The target is an ArnR1-like winged helix-turn-helix domain-containing protein from a Thorarchaeota archaeon.

Target sequence: MSEKEKLYKAIERAGLGDGLIGRSHGLILEALTTGDFCKSEIFDKVKGKNYLTAPQQVIRATDQLVEIGAVKAVGKRKTEYAEIGEEEEVYSITDRGRILLEDLRAKFSTFER

Starting minibinder: SKIKELIKQIKEKAKELLKKAYEKHKNDKDWKRFAKGEEEEFLSNEPFEIDPDNPSKKEVEDLMQDFQEFAIANGLTKEFEEIKKLLEELLKA

Co-folded model of the target and the binder:
């Protein structure tokens, strides 16, 4: 089974097949092509690029990308957003995530609004 | 015109939706952390840009998808239905 077939089966198993993977997911994946980031850093990179972007949207969309295997957790670190003594989970794009990003770029001419 | 009036109504409803999302989440730890204490600036910006004279079908469809995605993420799908009806009228115009 190809990685693309595995991707879309994972999307269907997660209940995300009815257009629920959209521009916000594309923005998150694009941010993660430039480095590994926590959710707060991802939000800081994507805010203002879609006029309707909010923290809850980034939180939910990142978790959905993890569920389908497009993104994976790769560790924890202290970030500028973490409180003293706390660390945040850091995420990385996977090969499956790069396939999804290519497909989203083909579907949406741009992710920004 | 009818198109300009519809866009005005959609923008007003979009501002209401953004305000409801803010009010729903403003005391959430994650919202406060992400927003860095400047949540009110989020509400003061124009909610979207669109050609006020002749919006394309694609622009309207894309905006409808953006509103749906936002509404689902924030638990505001009931409130999205009002905006959806106005966007559908805009598609017909």
């Amino acid at each position: 089974m190809s990685e693309k077939e595995k991707l879309y089966k994972a999307i269907e198993r997660a209940g995300l097949g009815d257009g629920l993977i959209g521009r916000s997911h594309g923005l998150i994946l694009e941010a993660l092509t430039t480095g590994d980031f926590c959710k707060s850093e991802i939000f800081d990179k994507v805010k203002g690029k879609n006029y309707l972007t909010a923290p809850q949207q980034v939180i939910r969309a990142t978790d959905q990308l993890v569920e389908i295997g497009a993104v994976k957790a790769v560790g924890k670190r202290k970030t500028e957003y973490a409180e003293i003594g706390e660390e945040e989970e850091v995420y990385s794009i996977t090969d499956r995530g790069r396939i999804l990003l290519e497909d989203l770029r083909a579907k949406f001419s741009t992710f920004e609004r | 015109s009818k198109i300009k009036e519809l866009i005005k109504q959609i923008k007003e409803k979009a501002k209401e939706l953004l305000k409801k999302a803010y009010e729903k989440h403003k005391n959430d730890k994650d919202w406060k952390r992400f927003a860095k204490g400047e949540e009110e600036e989020f509400l003061s910006n124009e909610p979207f840009e669109i050609d006020p004279d002749n919006p394309s079908k694609k622009e309207v469809e894309d905006l409808m998808q953006d509103f749906q995605e936002f509404a689902i993420a924030n638990g505001l799908t009931k409130e999205f239905e009002e905006i959806k009806k106005l966007l559908e009228e805009l598609l017909k115009a």

All structures here are computer models, and every binding outcome is a prediction drawn from them, not a measurement.

## Variant 1: H25L + K36P + L63N

These changes are predicted to be harmless but no help. On the binder's fourth helix, N63 gains a hydrogen bond to target Y51, while P36 loses the lysine's loop contact with target Y81. L25 rests on target Q56 as the histidine did. Gains and losses may cancel, and the starting design stays.

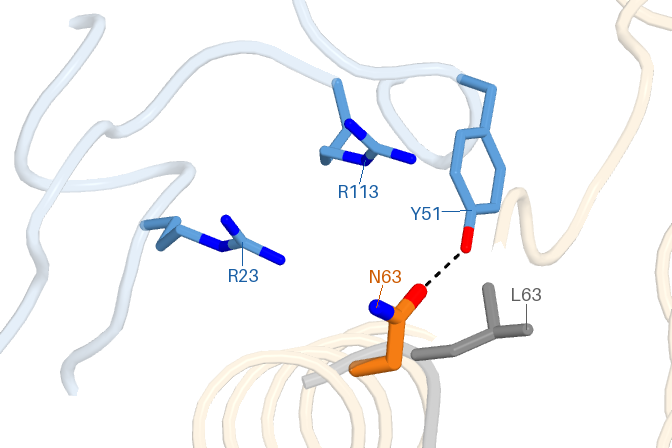
L63N near target R23, Y51 and R113, with the old side chain gray, the new one orange and target residues blue. Only one of the repeated predictions is pictured each time, with dashes for its possible hydrogen bonds; the description keeps to bonds found in a majority of the models.

## Variant 2: W31M + R33S + A73Q

The modelled interface holds level, so nothing is kept. Q73 reaches farther than alanine, hydrogen bonding to target Q57, Q64 and, through a backbone contact, R60. On the second helix, M31 keeps target P55 and trades A54 for Q56 and I59, but little S33 only grazes target Y81, where arginine packed.

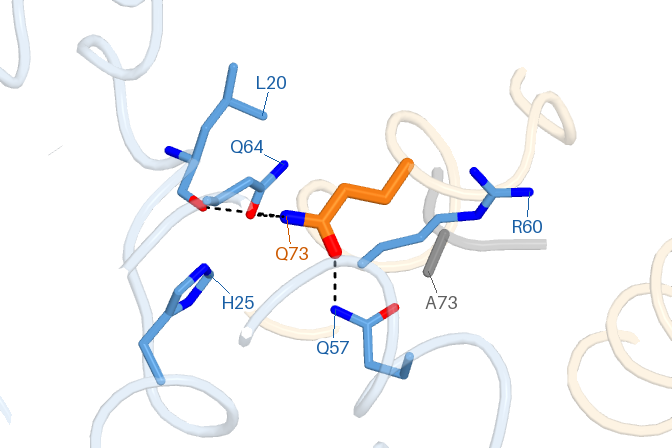
A73Q with target L20, H25, Q57, R60 and Q64.

## Variant 3: F34I + E38Q

This pair is predicted to boost binding. I34, on the second helix, covers the same target patch as phenylalanine: K39, S40, F43, P55 and I59. An aromatic ring thus seems unnecessary there. In the following loop, E38 had no lasting contact, whereas Q38 lies against target K47 and hydrogen bonds to it. A neutral amide may suit a spot that also has acidic target D44 nearby, though either change could be responsible. This becomes the best design so far.

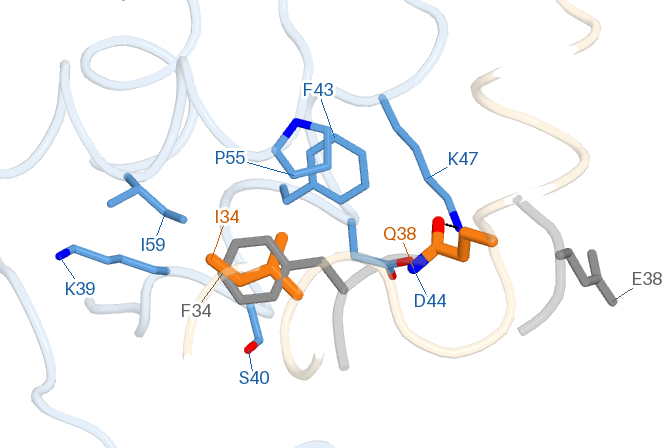
F34I + E38Q with target K39, S40, F43, D44, K47, P55 and I59.

## Variant 4: H25K + A73D

The modelled interface deteriorates, and both changes are dropped. K25 still leans on target Q56, and D73 forms a salt bridge with target R60. The contacts do not explain the setback, although charges are costly to strip of water and a salt bridge may not repay that cost.

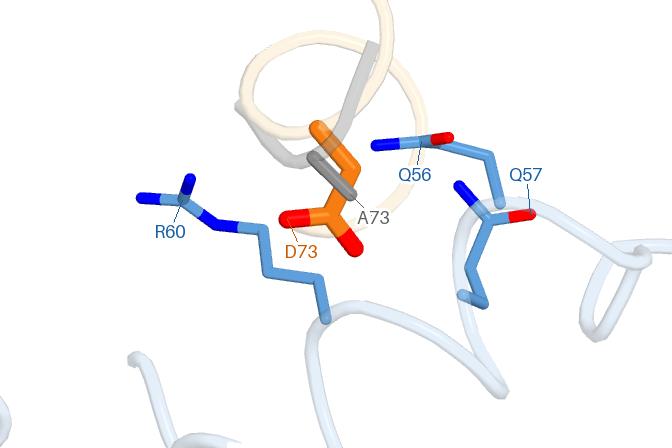
A73D with target Q56, Q57 and R60.

## Variant 5: A35V + L63Q + E69K

These changes are predicted to destabilize the complex severely and are discarded. No reliable binding arrangement emerges, so the new contacts are unknown. Previously, A35 sat against target P55, L63 skimmed target L52 and R113, and E69 hydrogen bonded to target S24. Reversing the charge at binder position 69, near positive target R23, is one plausible but untested cause.

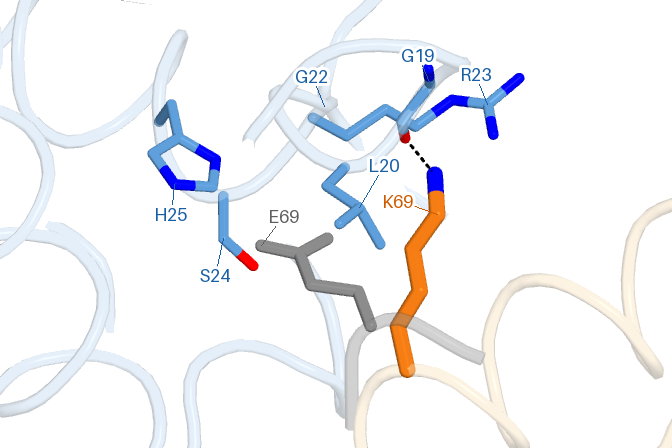
E69K with target G19, L20, G22, R23, S24 and H25.

## Variant 6: E59Y + Q65Y

Adding these tyrosines to the fourth helix is predicted to diminish binding. Y59 packs against target R113, which glutamate only brushed. Y65 preserves glutamine's contact with target F108 and its hydrogen bond to the target G19 backbone. Binder K58, however, loses its hydrogen bond to the target K107 backbone. The cause is unclear, and neither tyrosine stays.

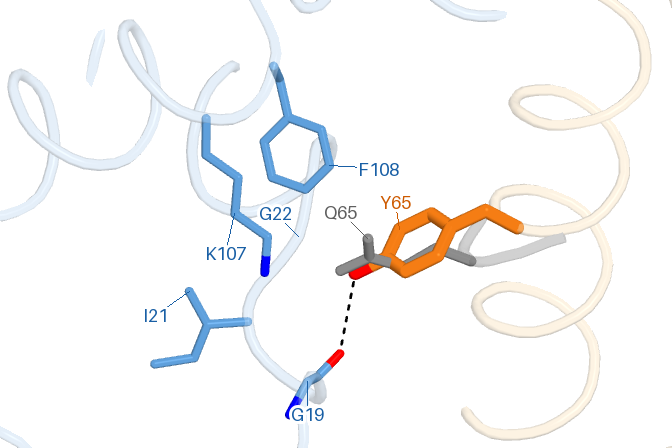
Q65Y with target G19, I21, G22, K107 and F108.

## Variant 7: E49Q + D66Y

The pair is predicted to be harmful and is set aside. Q49 remains at the edge of target Y51. D66 formed salt bridges with target R23 and R113, which neutral Y66 cannot do, and the ring lies against target N50 and Y51 instead. The binder shifts, breaking its K29 salt bridge to target E86 and its Q38 hydrogen bond to target K47. This suggests that the aspartate helps hold it in place.

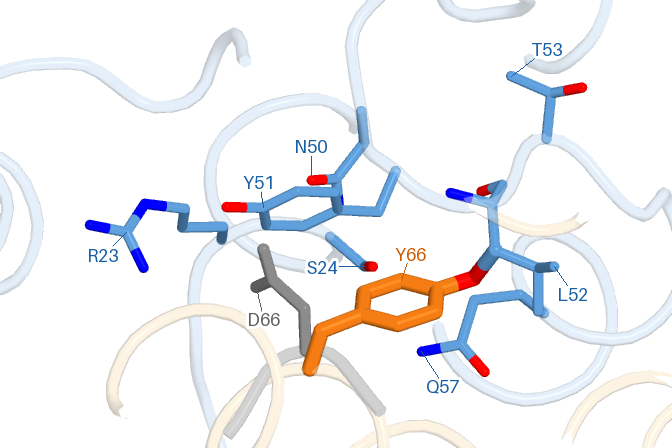
D66Y with target R23, S24, N50, Y51, L52, T53 and Q57.

## Variant 8: H25Y + I34W + Q65N

Predicted binding is essentially unchanged, so the best design so far stands. W34 covers isoleucine's patch and extends to target Y81, suggesting room for a large side chain. Y25 keeps the contact with target Q56. The shorter N65 still bonds to the target G19 backbone but no longer packs against F108.

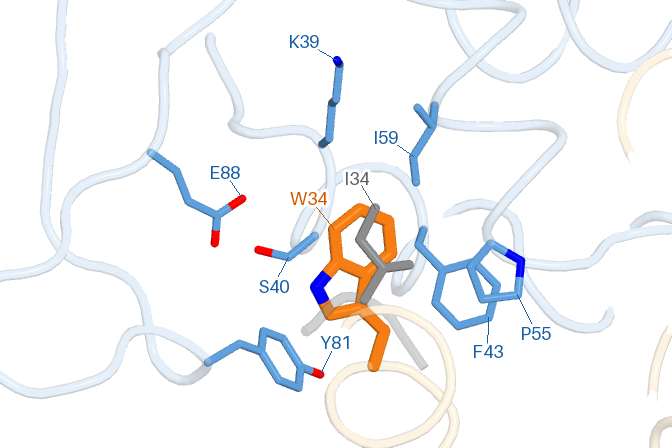
I34W with target K39, S40, F43, P55, I59, Y81 and E88.

## Variant 9: D30S + E46F

Here the modelled interface deteriorates sharply, and the variant is abandoned. S30, like the aspartate, hardly meets target I59, while loop residue F46 packs against target Y51 more than glutamate did. Binder R33 loses its hydrogen bond to target S40, but that also happened in variant 8 without penalty. The contacts leave so large a drop unexplained.

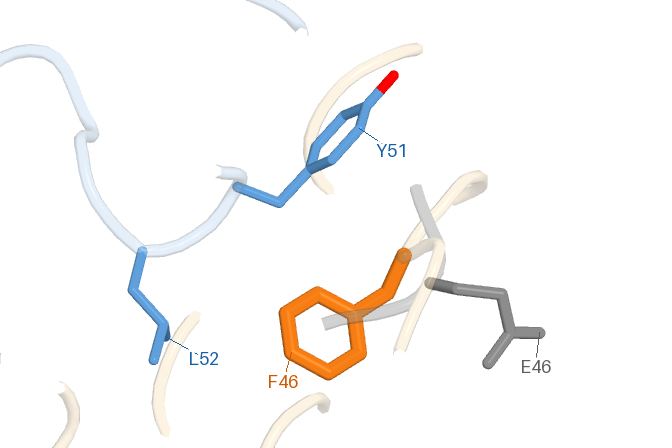
E46F with target Y51 and L52.

## Variant 10: L18F + F70Y

These changes are predicted to be neutral and are not carried forward. F18, on the first helix, sits more fully against target L52 than leucine did. Y70 matches phenylalanine's packing with target L52 and Q57, its hydroxyl finding no partner on the target. Meanwhile, binder K58 and E69 lose hydrogen bonds, possibly offsetting any gain.

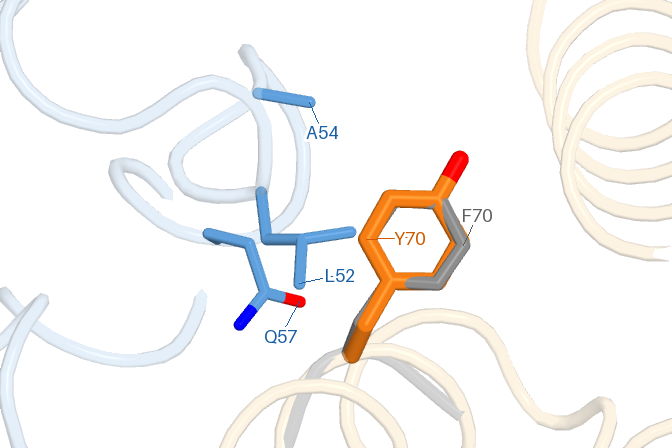
F70Y with target L52, A54 and Q57.

## Variant 11: P47D + E59R + F67L

This combination is predicted to diminish binding and is dropped. D47 gives up proline's light contact with target Y51 and L52, and may loosen the binder's loop. R59 puts a positive charge near target R113. L67 still meets target L52, but offers less hydrophobic surface than phenylalanine. Any of these could contribute.

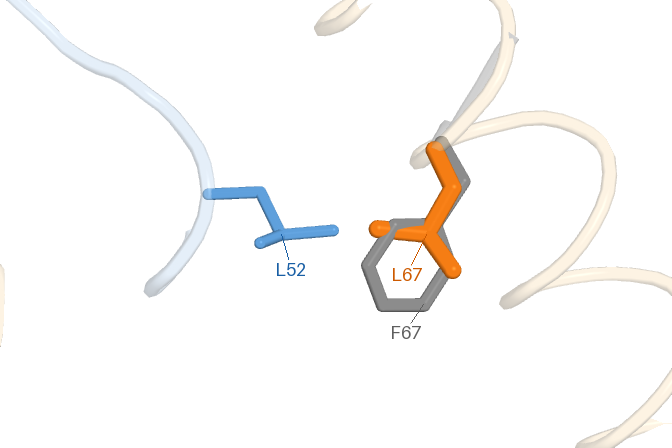
F67L beside target L52.

## Variant 12: E46R + E49Y + Q65L

The modelled interface neither improves nor deteriorates, and nothing is retained. R46 and Y49 remain peripheral, like the glutamates they replace. L65 cannot make glutamine's hydrogen bond to the target G19 backbone and only skims F108. Binder A14, L18 and F48 gain contact with target Y51, perhaps compensating.

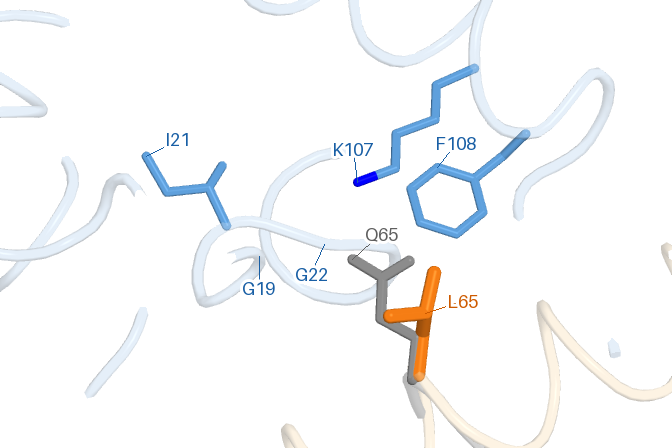
Q65L with target G19, I21, G22, K107 and F108.

## Variant 13: D62E + Q65W

The pair is predicted to leave stability about the same and is not adopted. The longer E62 keeps the salt bridge to target R23, adds one to R113 and hydrogen bonds to S109. W65 lies against target K107 and F108 but forfeits the bond to G19. Either acid appears workable at binder position 62.

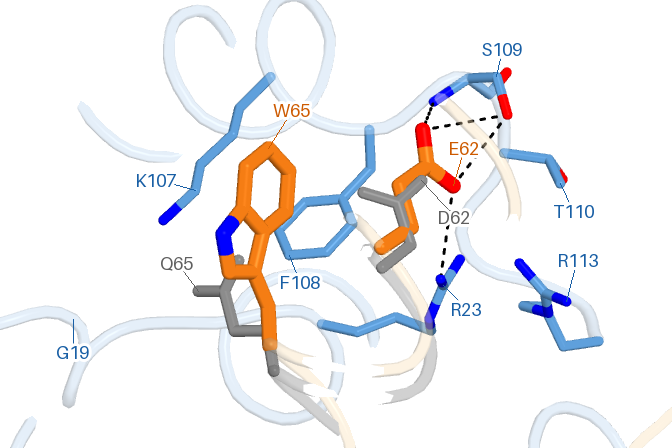
D62E + Q65W with target G19, R23, K107, F108, S109, T110 and R113.

## Variant 14: I34T + N45Q

These changes are predicted to stabilize the complex. T34, branched like isoleucine but smaller and more polar, releases target S40 and keeps the rest of the patch. Loop residue Q45 exchanges asparagine's packing on target Y51 for glancing contacts with G48, Y51 and T53. The gain may be indirect: binder F42 now meets target F43, Q38 meets target D44, and R33 switches its salt bridge from target E88 to E86. This is now the best design so far.

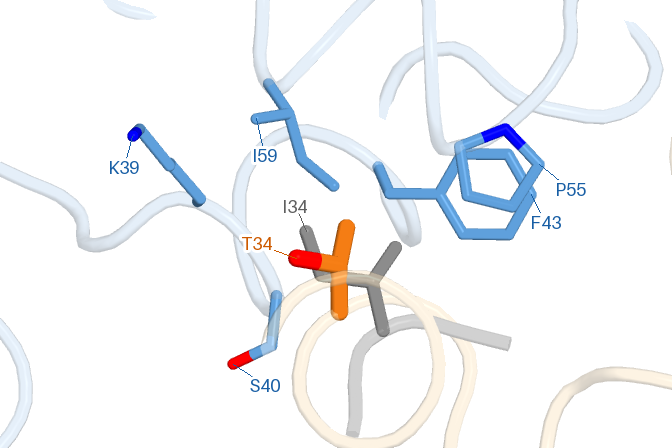
I34T with target K39, S40, F43, P55 and I59.

## Variant 15: T34I + I72K

The two changes are predicted to be harmful together, and the previous design stays. I34 regains target S40, while binder Q38 stops packing against target F43 and D44. K72 lies against target L20, which isoleucine only grazed, but brings a positive charge near target R60. Repulsion is possible, though the lysine's effect is not isolated.

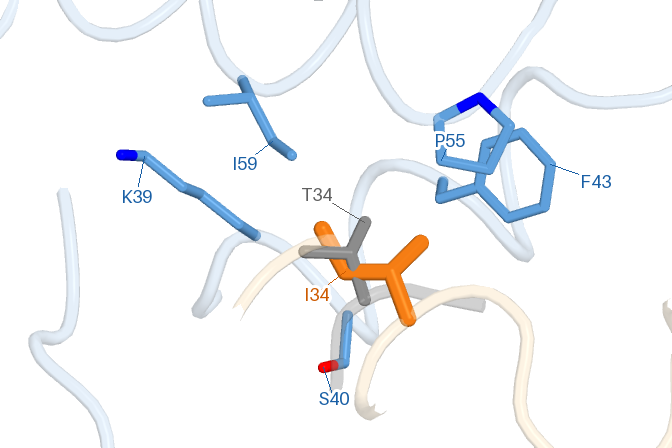
T34I with target K39, S40, F43, P55 and I59.

## Variant 16: L18K + T34I + A35L

The modelled interface improves. K18 trades leucine's contact with target L52 for a hydrogen bond to the target Y51 backbone. I34 gains target S40 and loses K39. L35 spans target F43 and P55, where alanine reached only P55, plausibly filling out this hydrophobic patch. Binder W31 also gains a hydrogen bond to target Q56. All three changes are kept. Since T34I also appears in variant 15, its companions probably account for the different outcomes.

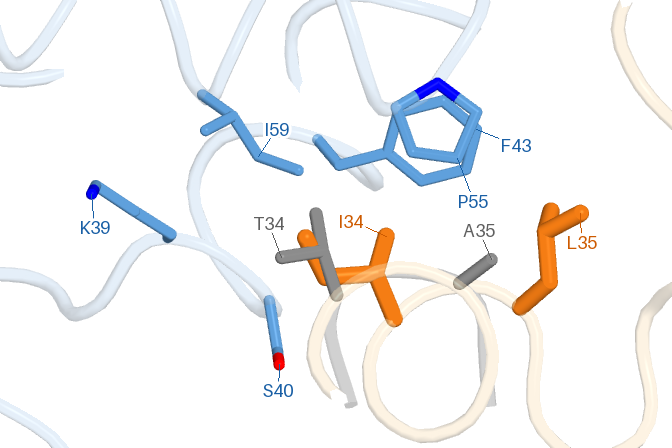
T34I + A35L with target K39, S40, F43, P55 and I59.

## The resulting design

Variant 16 is the best overall, carrying L18K + F34I + A35L + E38Q + N45Q relative to the start. It is predicted to bind far better than the starting design, with a confidently modelled interface.

Final sequence: SKIKELIKQIKEKAKELKKKAYEKHKNDKDWKRILKGQEEEFLSQEPFEIDPDNPSKKEVEDLMQDFQEFAIANGLTKEFEEIKKLLEELLKA

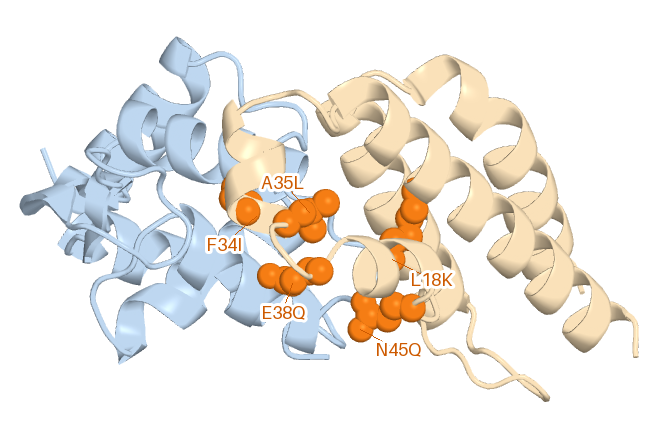
The final complex, with the target pale blue, the binder pale orange and side chains that differ from the start as orange spheres.

## What this target wants

The predictions favor hydrophobic cover for target F43, A54, P55 and I59, supplied by binder W31, I34 and L35. Position 34 accepts several sizes, with no evident advantage for a ring. Binder F67 and F70 cover target L52, and tyrosine appears tolerable at 70.

Around this packing, the models favor acids at binder positions 62 and 66 facing target R23, and E69 hydrogen bonding to target S24. Binder Q38 offers an amide to target D44 and K47, K18 bonds to the target Y51 backbone, and K29 and R33 pair with target E86 and E88.

The predictions argue against removing the acid at binder position 66 and, more tentatively, against positive charges at 59, 69 or 72, near target arginines. Extra aromatic bulk at the margins brings no predicted gain. Because changes were always tested in groups, these preferences for individual positions remain inferences.